# Designing a helical minibinder for a YgiT-type zinc finger protein

The target was a YgiT-type zinc finger domain-containing protein from Paenibacillaceae.

Target sequence: MTITCTCGSVMRLSLRTLIYSSKVEINNVPIYTCESCHRSEVFSAVKGDLTSLIEHIADSQDEPSKIRFDECNELAFLLMKASDQELLHESLMNIIEERINELLDMLLLAKSLNDPAWVEELRGRLRQISDHYVISGTLGRDH

The site of interest lay in its helical C-terminal region, where hydrophobic side chains were interspersed with polar and charged ones. The binder was an 83-residue miniprotein with two main helices.

Starting binder sequence: SSSSSSEEIEEDLEELEELMEEFRDAIDEDLDIYEEILKSPGDPEEAEEKLEELKEKRDEIIDIFERIFSVAERLIEKIEEAQ

Here is the predicted structure of the unmutated complex.
């Protein structure tokens, strides 16, 4: 998936590190950047999870100085895996299938523990995979 | 001719939307099967049947996603060719 900057150039998706409150590094955040005018925009599909993470950091006293956004968001996880540069189209599909099975295992565990908040989180993670399958195809085309 | 190409893109979009809904429904059914297992009276034969049903549902979820991925790739190619 590509988006067009207000200046008319194509924006490029990459993983970036955000610094929150001059104290916390949030790694692997998908951000669109225009190479022409240098405008940046957080990938809209991850804004909800990023906002939730920032609110959690603001409410907590014990947050680590570095947080991996790929541990909180499946699109960031898949993009991180794709950026390992050895991925072929078939390898990416295998990674996604393994992740779906891992999430389904966690879903059953969360249900057995009667943790409805975790169940809803895991359903959201599975939805992220199905909603953004095109991103993995787009990364493959950039070779 | 050109309406045929546009018609193919629209068909792929509709298939994709259907597959995404099927994906979500299958995940919900996976949970429903597991809930039945948790509520089972402890009959080993019934539990074994439900576990096999759960395994079949997981295979279905993966198959649906593989089809989503395949349709999405074809759709992107058709859109790029229409450029």
């Amino acid at each position: 998936m590509t988006i067009t900057c207000t200046c008319g150039s194509v924006m490029r998706l990459s993983l970036r590190t955000l610094i929150y409150s001059s104290k916390v590094e949030i790694n692997n955040v998908p951000i669109y950047t225009c190479e022409s005018c240098h405008r940046s925009e957080v990938f809209s599909a991850v804004k909800g999870d990023l906002t939730s993470l920032i609110e959690h950091i603001a409410d907590s006293q014990d947050e680590p100085s570095k947080i991996r956004f790929d541990e909180c968001n499946e699109l960031a996880f898949l993009l991180m895996k794709a950026s390992d540069q050895e991925l072929l189209h078939e390898s990416l599909m295998n990674i996604i299938e393994e992740r779906i099975n891992e999430l389904l295992d966690m879903l059953l565990l969360a249900k057995s523990l009667n943790d409805p908040a975790w169940v809803e989180e895991l359903r959201g993670r599975l939805r992220q995979i199905s909603d953004h399958y095109v991103i993995s195809g787009t990364l493959g085309r950039d070779h | 001719s050109s309406s045929s190409s546009s018609e193919e893109i629209e068909e792929d979009l509709e298939e994709l939307e259907e597959l995404m809904e099927e994906f979500r429904d299958a995940i919900d059914e996976d949970l429903d099967i597991y809930e039945e297992i948790l509520k089972s009276p402890g009959d080993p034969e019934e539990a074994e049947e439900k576990l096999e049903e759960l395994k079949e549902k997981r295979d279905e979820i993966i198959d649906i996603f593989e089809r989503i991925f395949s349709v999405a790739e074809r759709l992107i190619e058709k859109i790029e060719e229409a450029q």

All structures were predicted, and every judgement about binding was computed from them rather than measured. Each round edited the best design so far, called the reference. The first reference was the starting design, which could not be placed on the target with confidence.

## Positions along the two binder helices

In round 1, I62L in helix 2 was predicted to be harmful. Leucine kept the size and hydrophobicity of isoleucine while moving its branch point. Neither design had a reliable pose, so contacts could not explain the difference.

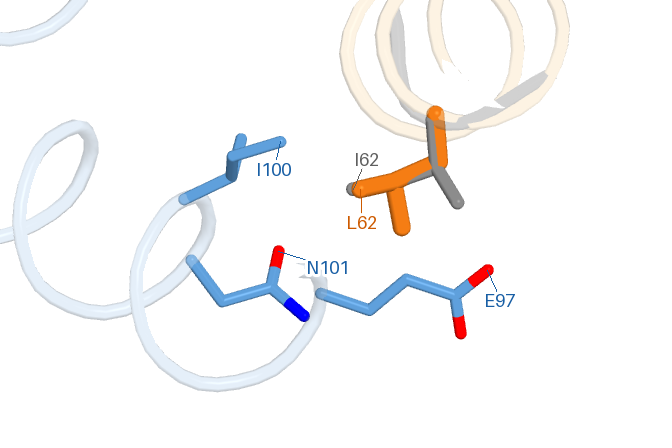
I62L near target Glu97, Ile100 and Asn101, with the old side chain gray, the new one orange and target residues blue. In every panel, a dashed line is a polar contact in that particular model; the description keeps to bonds found in a majority of the models.

Round 2 paired L16W in helix 1 with R58Y in helix 2, a combination predicted to be harmful. It introduced two bulky aromatics and removed a positive charge, and the binder's placement stayed uncertain.

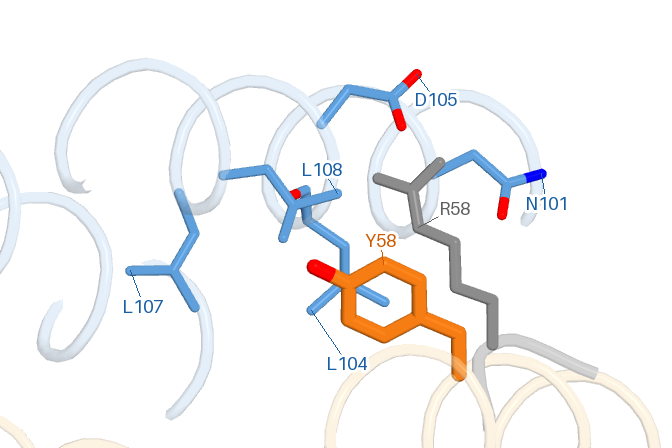
R58Y with target Asn101, Leu104, Asp105, Leu107 and Leu108.

F65Y, in round 3, was predicted to be harmful. It added a hydroxyl to a helix 2 ring, but no trustworthy pose showed what that group faced.

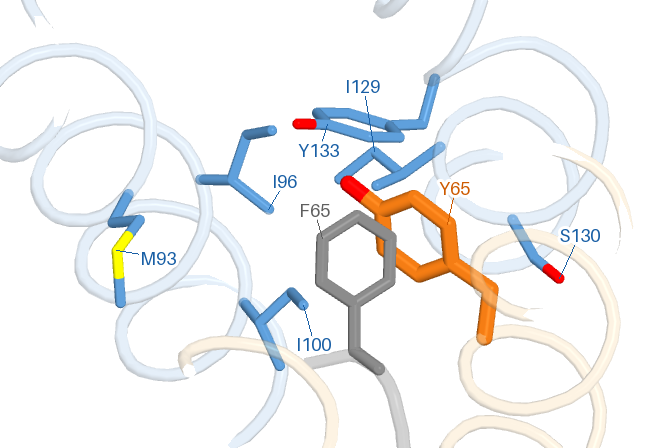
F65Y with target Met93, Ile96, Ile100, Ile129, Ser130 and Tyr133.

For round 4, L31F in helix 1 and A72Q in helix 2 were together predicted to be harmful. Both enlarged a side chain, the second also making it polar, and no dependable interface emerged.

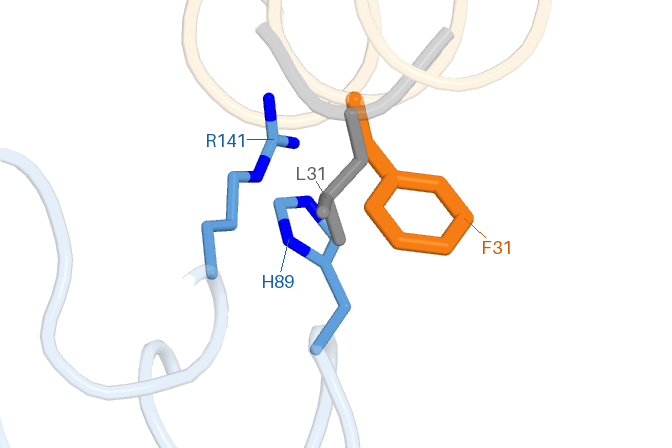
L31F with target His89 and Arg141, the old binder superimposed on the new pose.

Round 5 combined L31F with E35K, and the predicted effect was harmful. The larger ring came with a charge reversal one turn along helix 1. With docking unresolved, neither edit could be singled out.

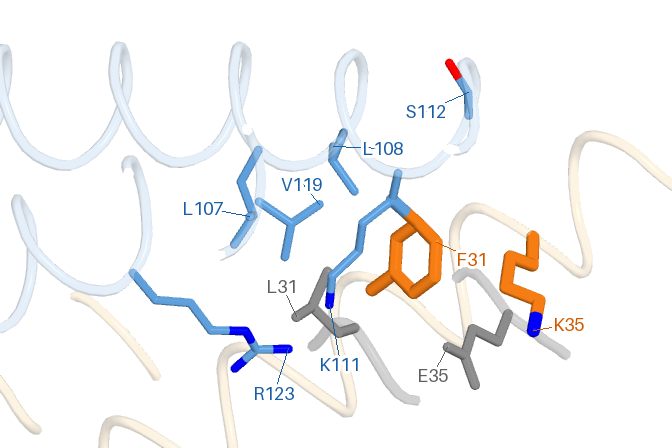
L31F and E35K with target Leu107, Leu108, Lys111, Ser112, Val119 and Arg123.

The edits of round 6, L16Q and I61H, were predicted to be harmful. Each helix traded an aliphatic side chain for a more polar one, and the pose was again too uncertain to interpret.

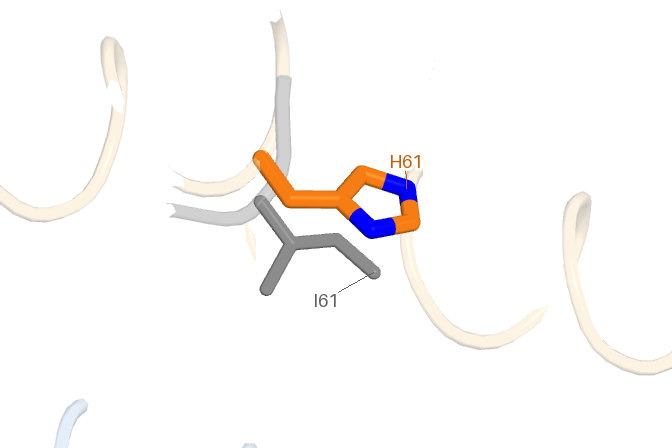
I61H, with the old binder superimposed on the new pose and no target residue near enough to draw.

In round 7, D30F in helix 1 and I76V in helix 2 were predicted to be helpful. The binder now adopted a confident pose, with Phe30 against target Leu104 and Leu108 and Val76 against target Gly137. A ring plausibly suited two leucines better than a carboxylate did, although the edits were not tested separately. Both were carried forward in the new reference.

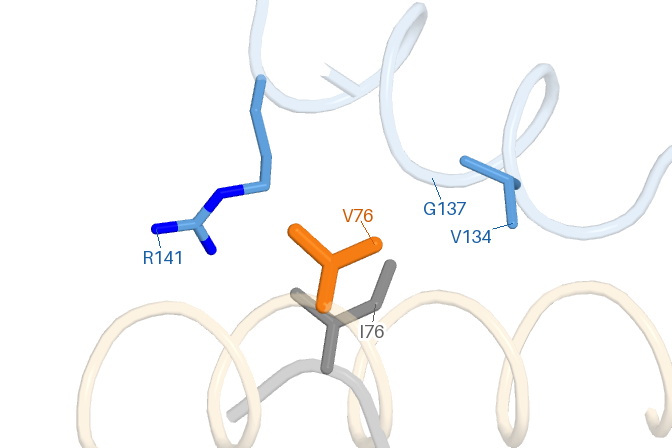
I76V with target Val134, Gly137 and Arg141.

## The surfaces around target Lys111 and Met93

Round 8 introduced L31Q, which was predicted to be very harmful. Leu31 in binder helix 1 had rested against target Leu107, and with glutamine the defined pose was lost. A polar amide was probably a poor partner for that leucine.

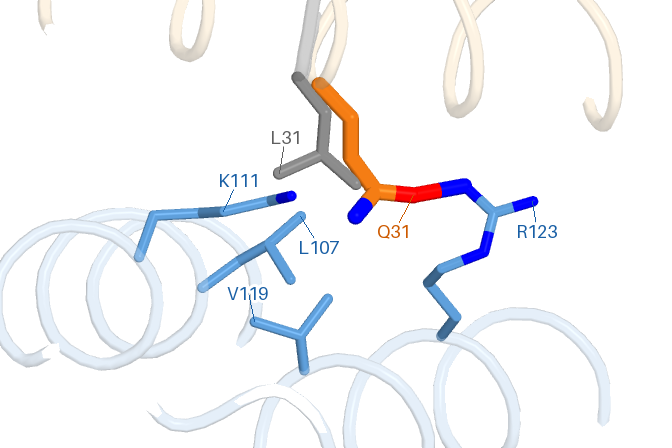
L31Q with target Leu107, Lys111, Val119 and Arg123.

E35Y and E77D, made together in round 9, were predicted to be strongly harmful. Binder Glu35 had lain against target Lys111 and formed a salt bridge with it, whereas Glu77 had no consistent target partner. The variant could not be placed reliably, possibly because tyrosine could not preserve the charge pair.

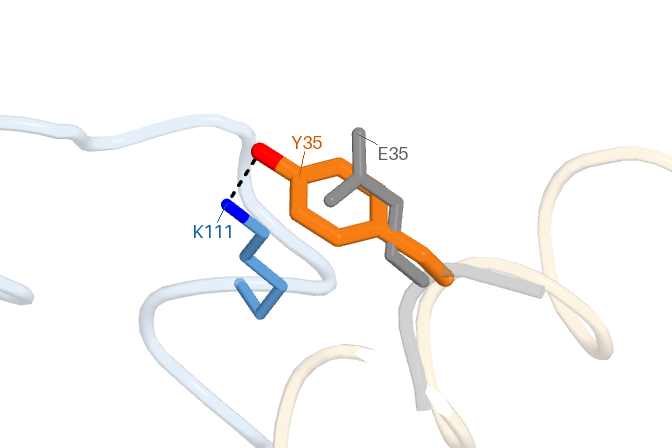
E35Y beside target Lys111.

In round 10, F69V was predicted to be harmless, performing about as well as the reference. Valine kept this helix 2 position in contact with target Met93 and also reached target Tyr133, suggesting that a smaller hydrophobe sufficed. The reference retained Phe69.

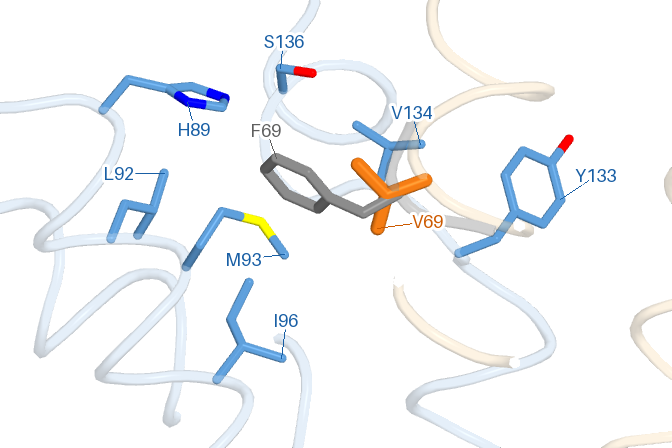
F69V among target residues including Leu92, Met93, Ile96 and Tyr133.

Round 11 made Y34K and L38Q in helix 1, with a harmful predicted result. Binder Tyr34 had contacted target Leu108 and Lys111 and hydrogen-bonded to Ser112, while binder Leu38 also touched Lys111. The variant lacked a settled pose. Reduced hydrophobic surface and a new positive charge near Lys111 could both have contributed.

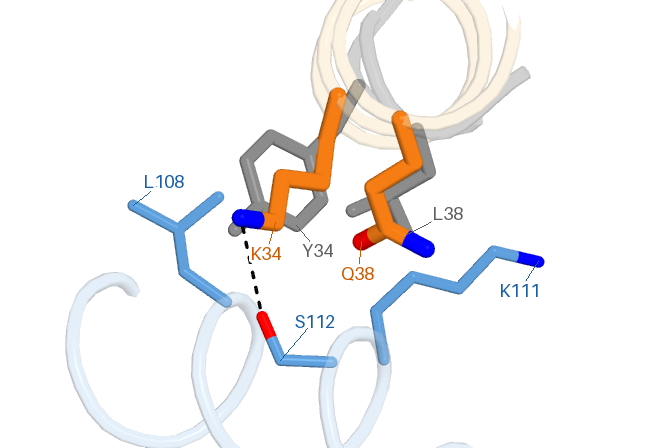
Y34K and L38Q with target Leu108, Lys111 and Ser112.

F65Y returned in round 12 and was predicted to be helpful. Tyr65 met the same hydrophobic target residues as Phe65, namely Met93, Ile96, Ile100 and Ile129, so the contacts did not explain the gain. The contrast with round 3 suggested that the edit's value depended on the rest of the binder. Tyr65 joined the reference.

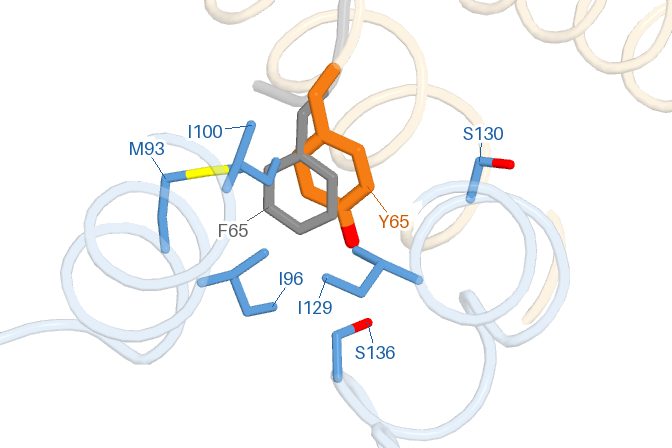
F65Y with target Met93, Ile96, Ile100, Ile129, Ser130 and Ser136.

## The region around target Asp105 and Leu107

Round 13 reversed a helix 2 charge with R58E, which was predicted to be very harmful. Binder Arg58 had hydrogen-bonded to the backbone and side chain of target Asn101, leaned on Leu104 and formed a salt bridge with Asp105. Glutamate would be expected to repel that aspartate, which may explain why the binder no longer docked convincingly.

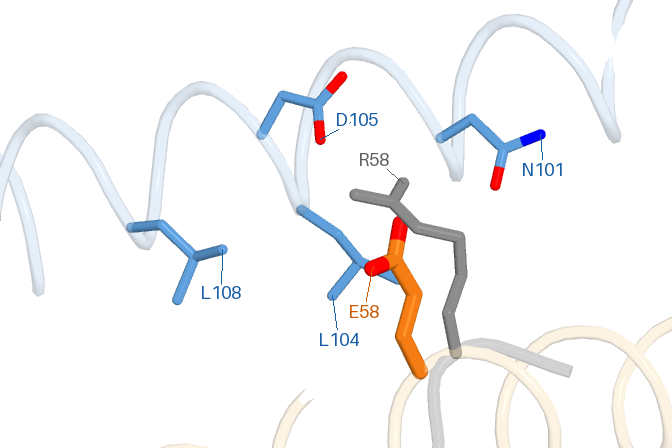
R58E with target Asn101, Leu104, Asp105 and Leu108.

For I27L and L31D in round 14, the predicted effect was severely harmful. In binder helix 1, Ile27 had touched target Leu126, and Leu31 had touched target Leu107 and Lys111. No reliable pose remained. Given round 8, a carboxylate beside Leu107 seemed the likelier cause, although the conservative I27L was never tested alone.

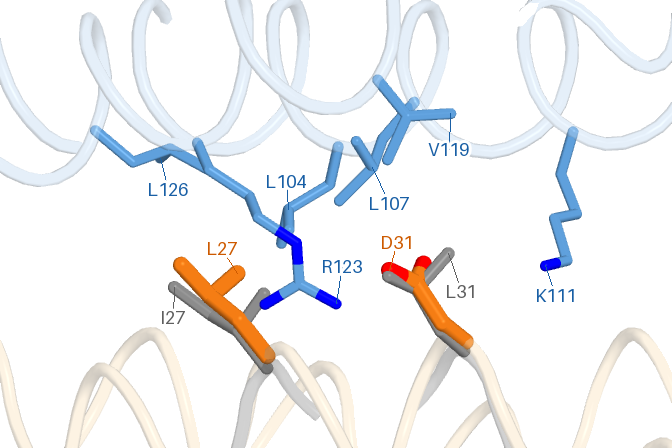
I27L and L31D superimposed on the earlier design's pose, with target residues including Leu107, Lys111 and Leu126.

## The target stretch from Leu126 to Arg141

In round 15, F23T in helix 1 was predicted to be harmful. The phenylalanine had reached target Leu126 and Ser130, but threonine, presumably too short, made no lasting target contact. Elsewhere, binder Leu16 shifted from target Tyr133 to Val134. Binder Tyr65 left target Met93 and Ile96, gaining contact with Ser130 and a hydrogen bond to the Leu126 backbone.

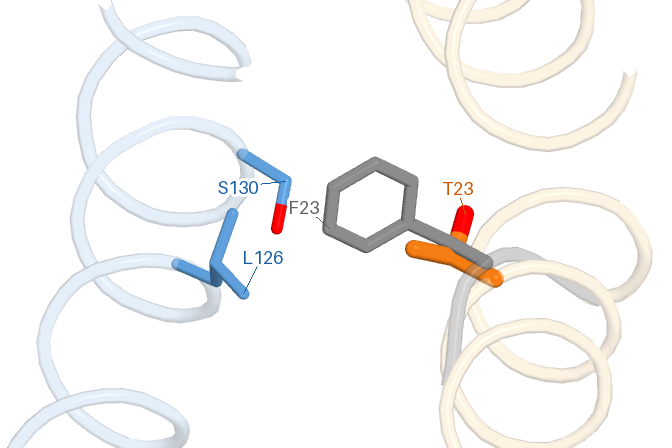
F23T with target Leu126 and Ser130.

Round 16 brought E73I and E77D to helix 2, and the pair was predicted to be very helpful. Binder Glu73 had only grazed target Ser136, whereas Ile73 lay against Gly137, Gly140 and Arg141. Glycines leave the backbone exposed, which probably let a hydrophobic side chain approach closely. Binder Glu77 had scarcely reached Arg141, but Asp77 contacted it and formed a salt bridge. Binder Phe23 and Val76 also gained contacts with target Ile100 and Thr138, respectively. Neither edit could be credited alone, and both entered the reference.

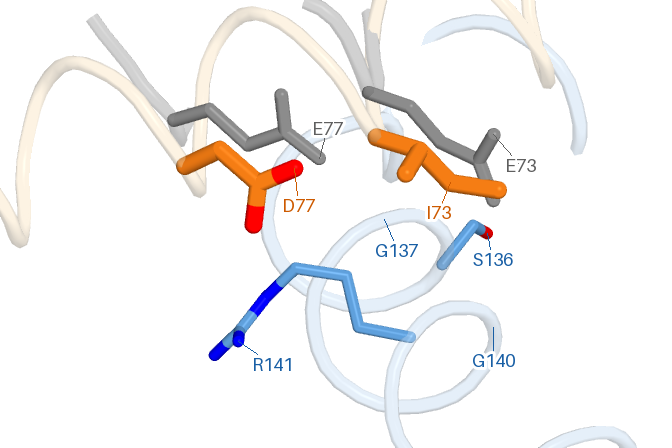
E73I and E77D with target Ser136, Gly137, Gly140 and Arg141.

F23Q, in round 17, was predicted to be strongly harmful. Glutamine replaced the ring's packing against target Ile100, Leu126 and Ser130 with a hydrogen bond to Ser130. Binder Leu16 and Met20 lost target Tyr133, and binder Arg24 lost target Arg127. Binder Tyr65 gained contacts with Leu126 and Ser130, including a hydrogen bond to the Leu126 backbone. As with threonine, new polar interactions apparently could not replace the aromatic packing.

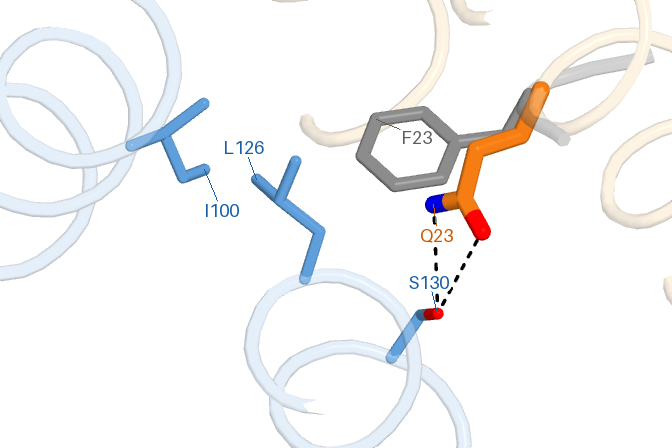
F23Q with target Ile100, Leu126 and Ser130.

## The interface as a whole

The best design was that of round 16, carrying D30F, F65Y, E73I, I76V and E77D. It had a confident modelled interface and was predicted to be far better than the start.

Final binder sequence: SSSSSSEEIEEDLEELEELMEEFRDAIDEFLDIYEEILKSPGDPEEAEEKLEELKEKRDEIIDIYERIFSVAIRLVDKIEEAQ

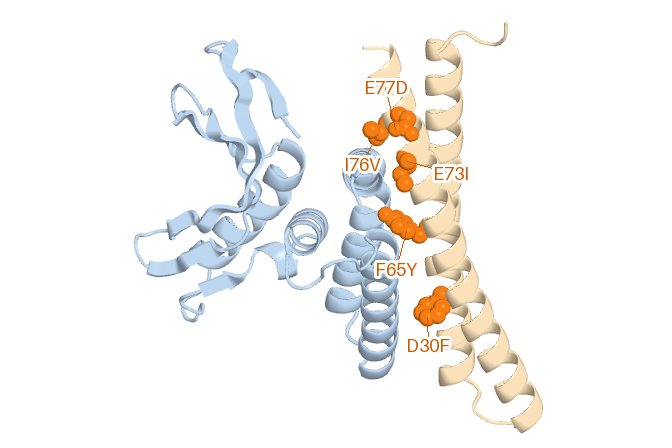
The final complex, with the target pale blue, the binder pale orange and side chains that differ from the start as orange spheres.

The predictions favored a broad hydrophobic face spanning both binder helices. On helix 1, this meant an aromatic at position 23 against target Ile100 and Leu126, aliphatic residues at 27 and 31 against Leu126 and Leu107, and rings at 30 and 34 beside Leu108. On helix 2, it meant tyrosine at 65 among the target's methionine and isoleucines, a hydrophobe of flexible size at 69, and branched aliphatics at 73 and 76 over target Gly137. Binder Leu16, Met20, Ala72 and Leu75 gathered around target Tyr133.

Around that face, the predictions favored complementary charges: binder Arg58 with target Asp105, binder Asp28 and Glu35 with target Arg123 and Lys111, respectively, and binder Asp77 and Glu80 with target Arg141. Of these preferences, only those at 23, 31, 58, 65 and 69 rested on single edits, and the others came from paired edits or modelled contacts. The clearest predicted changes to avoid were polar replacements at binder positions 23 and 31 and a negative charge at 58.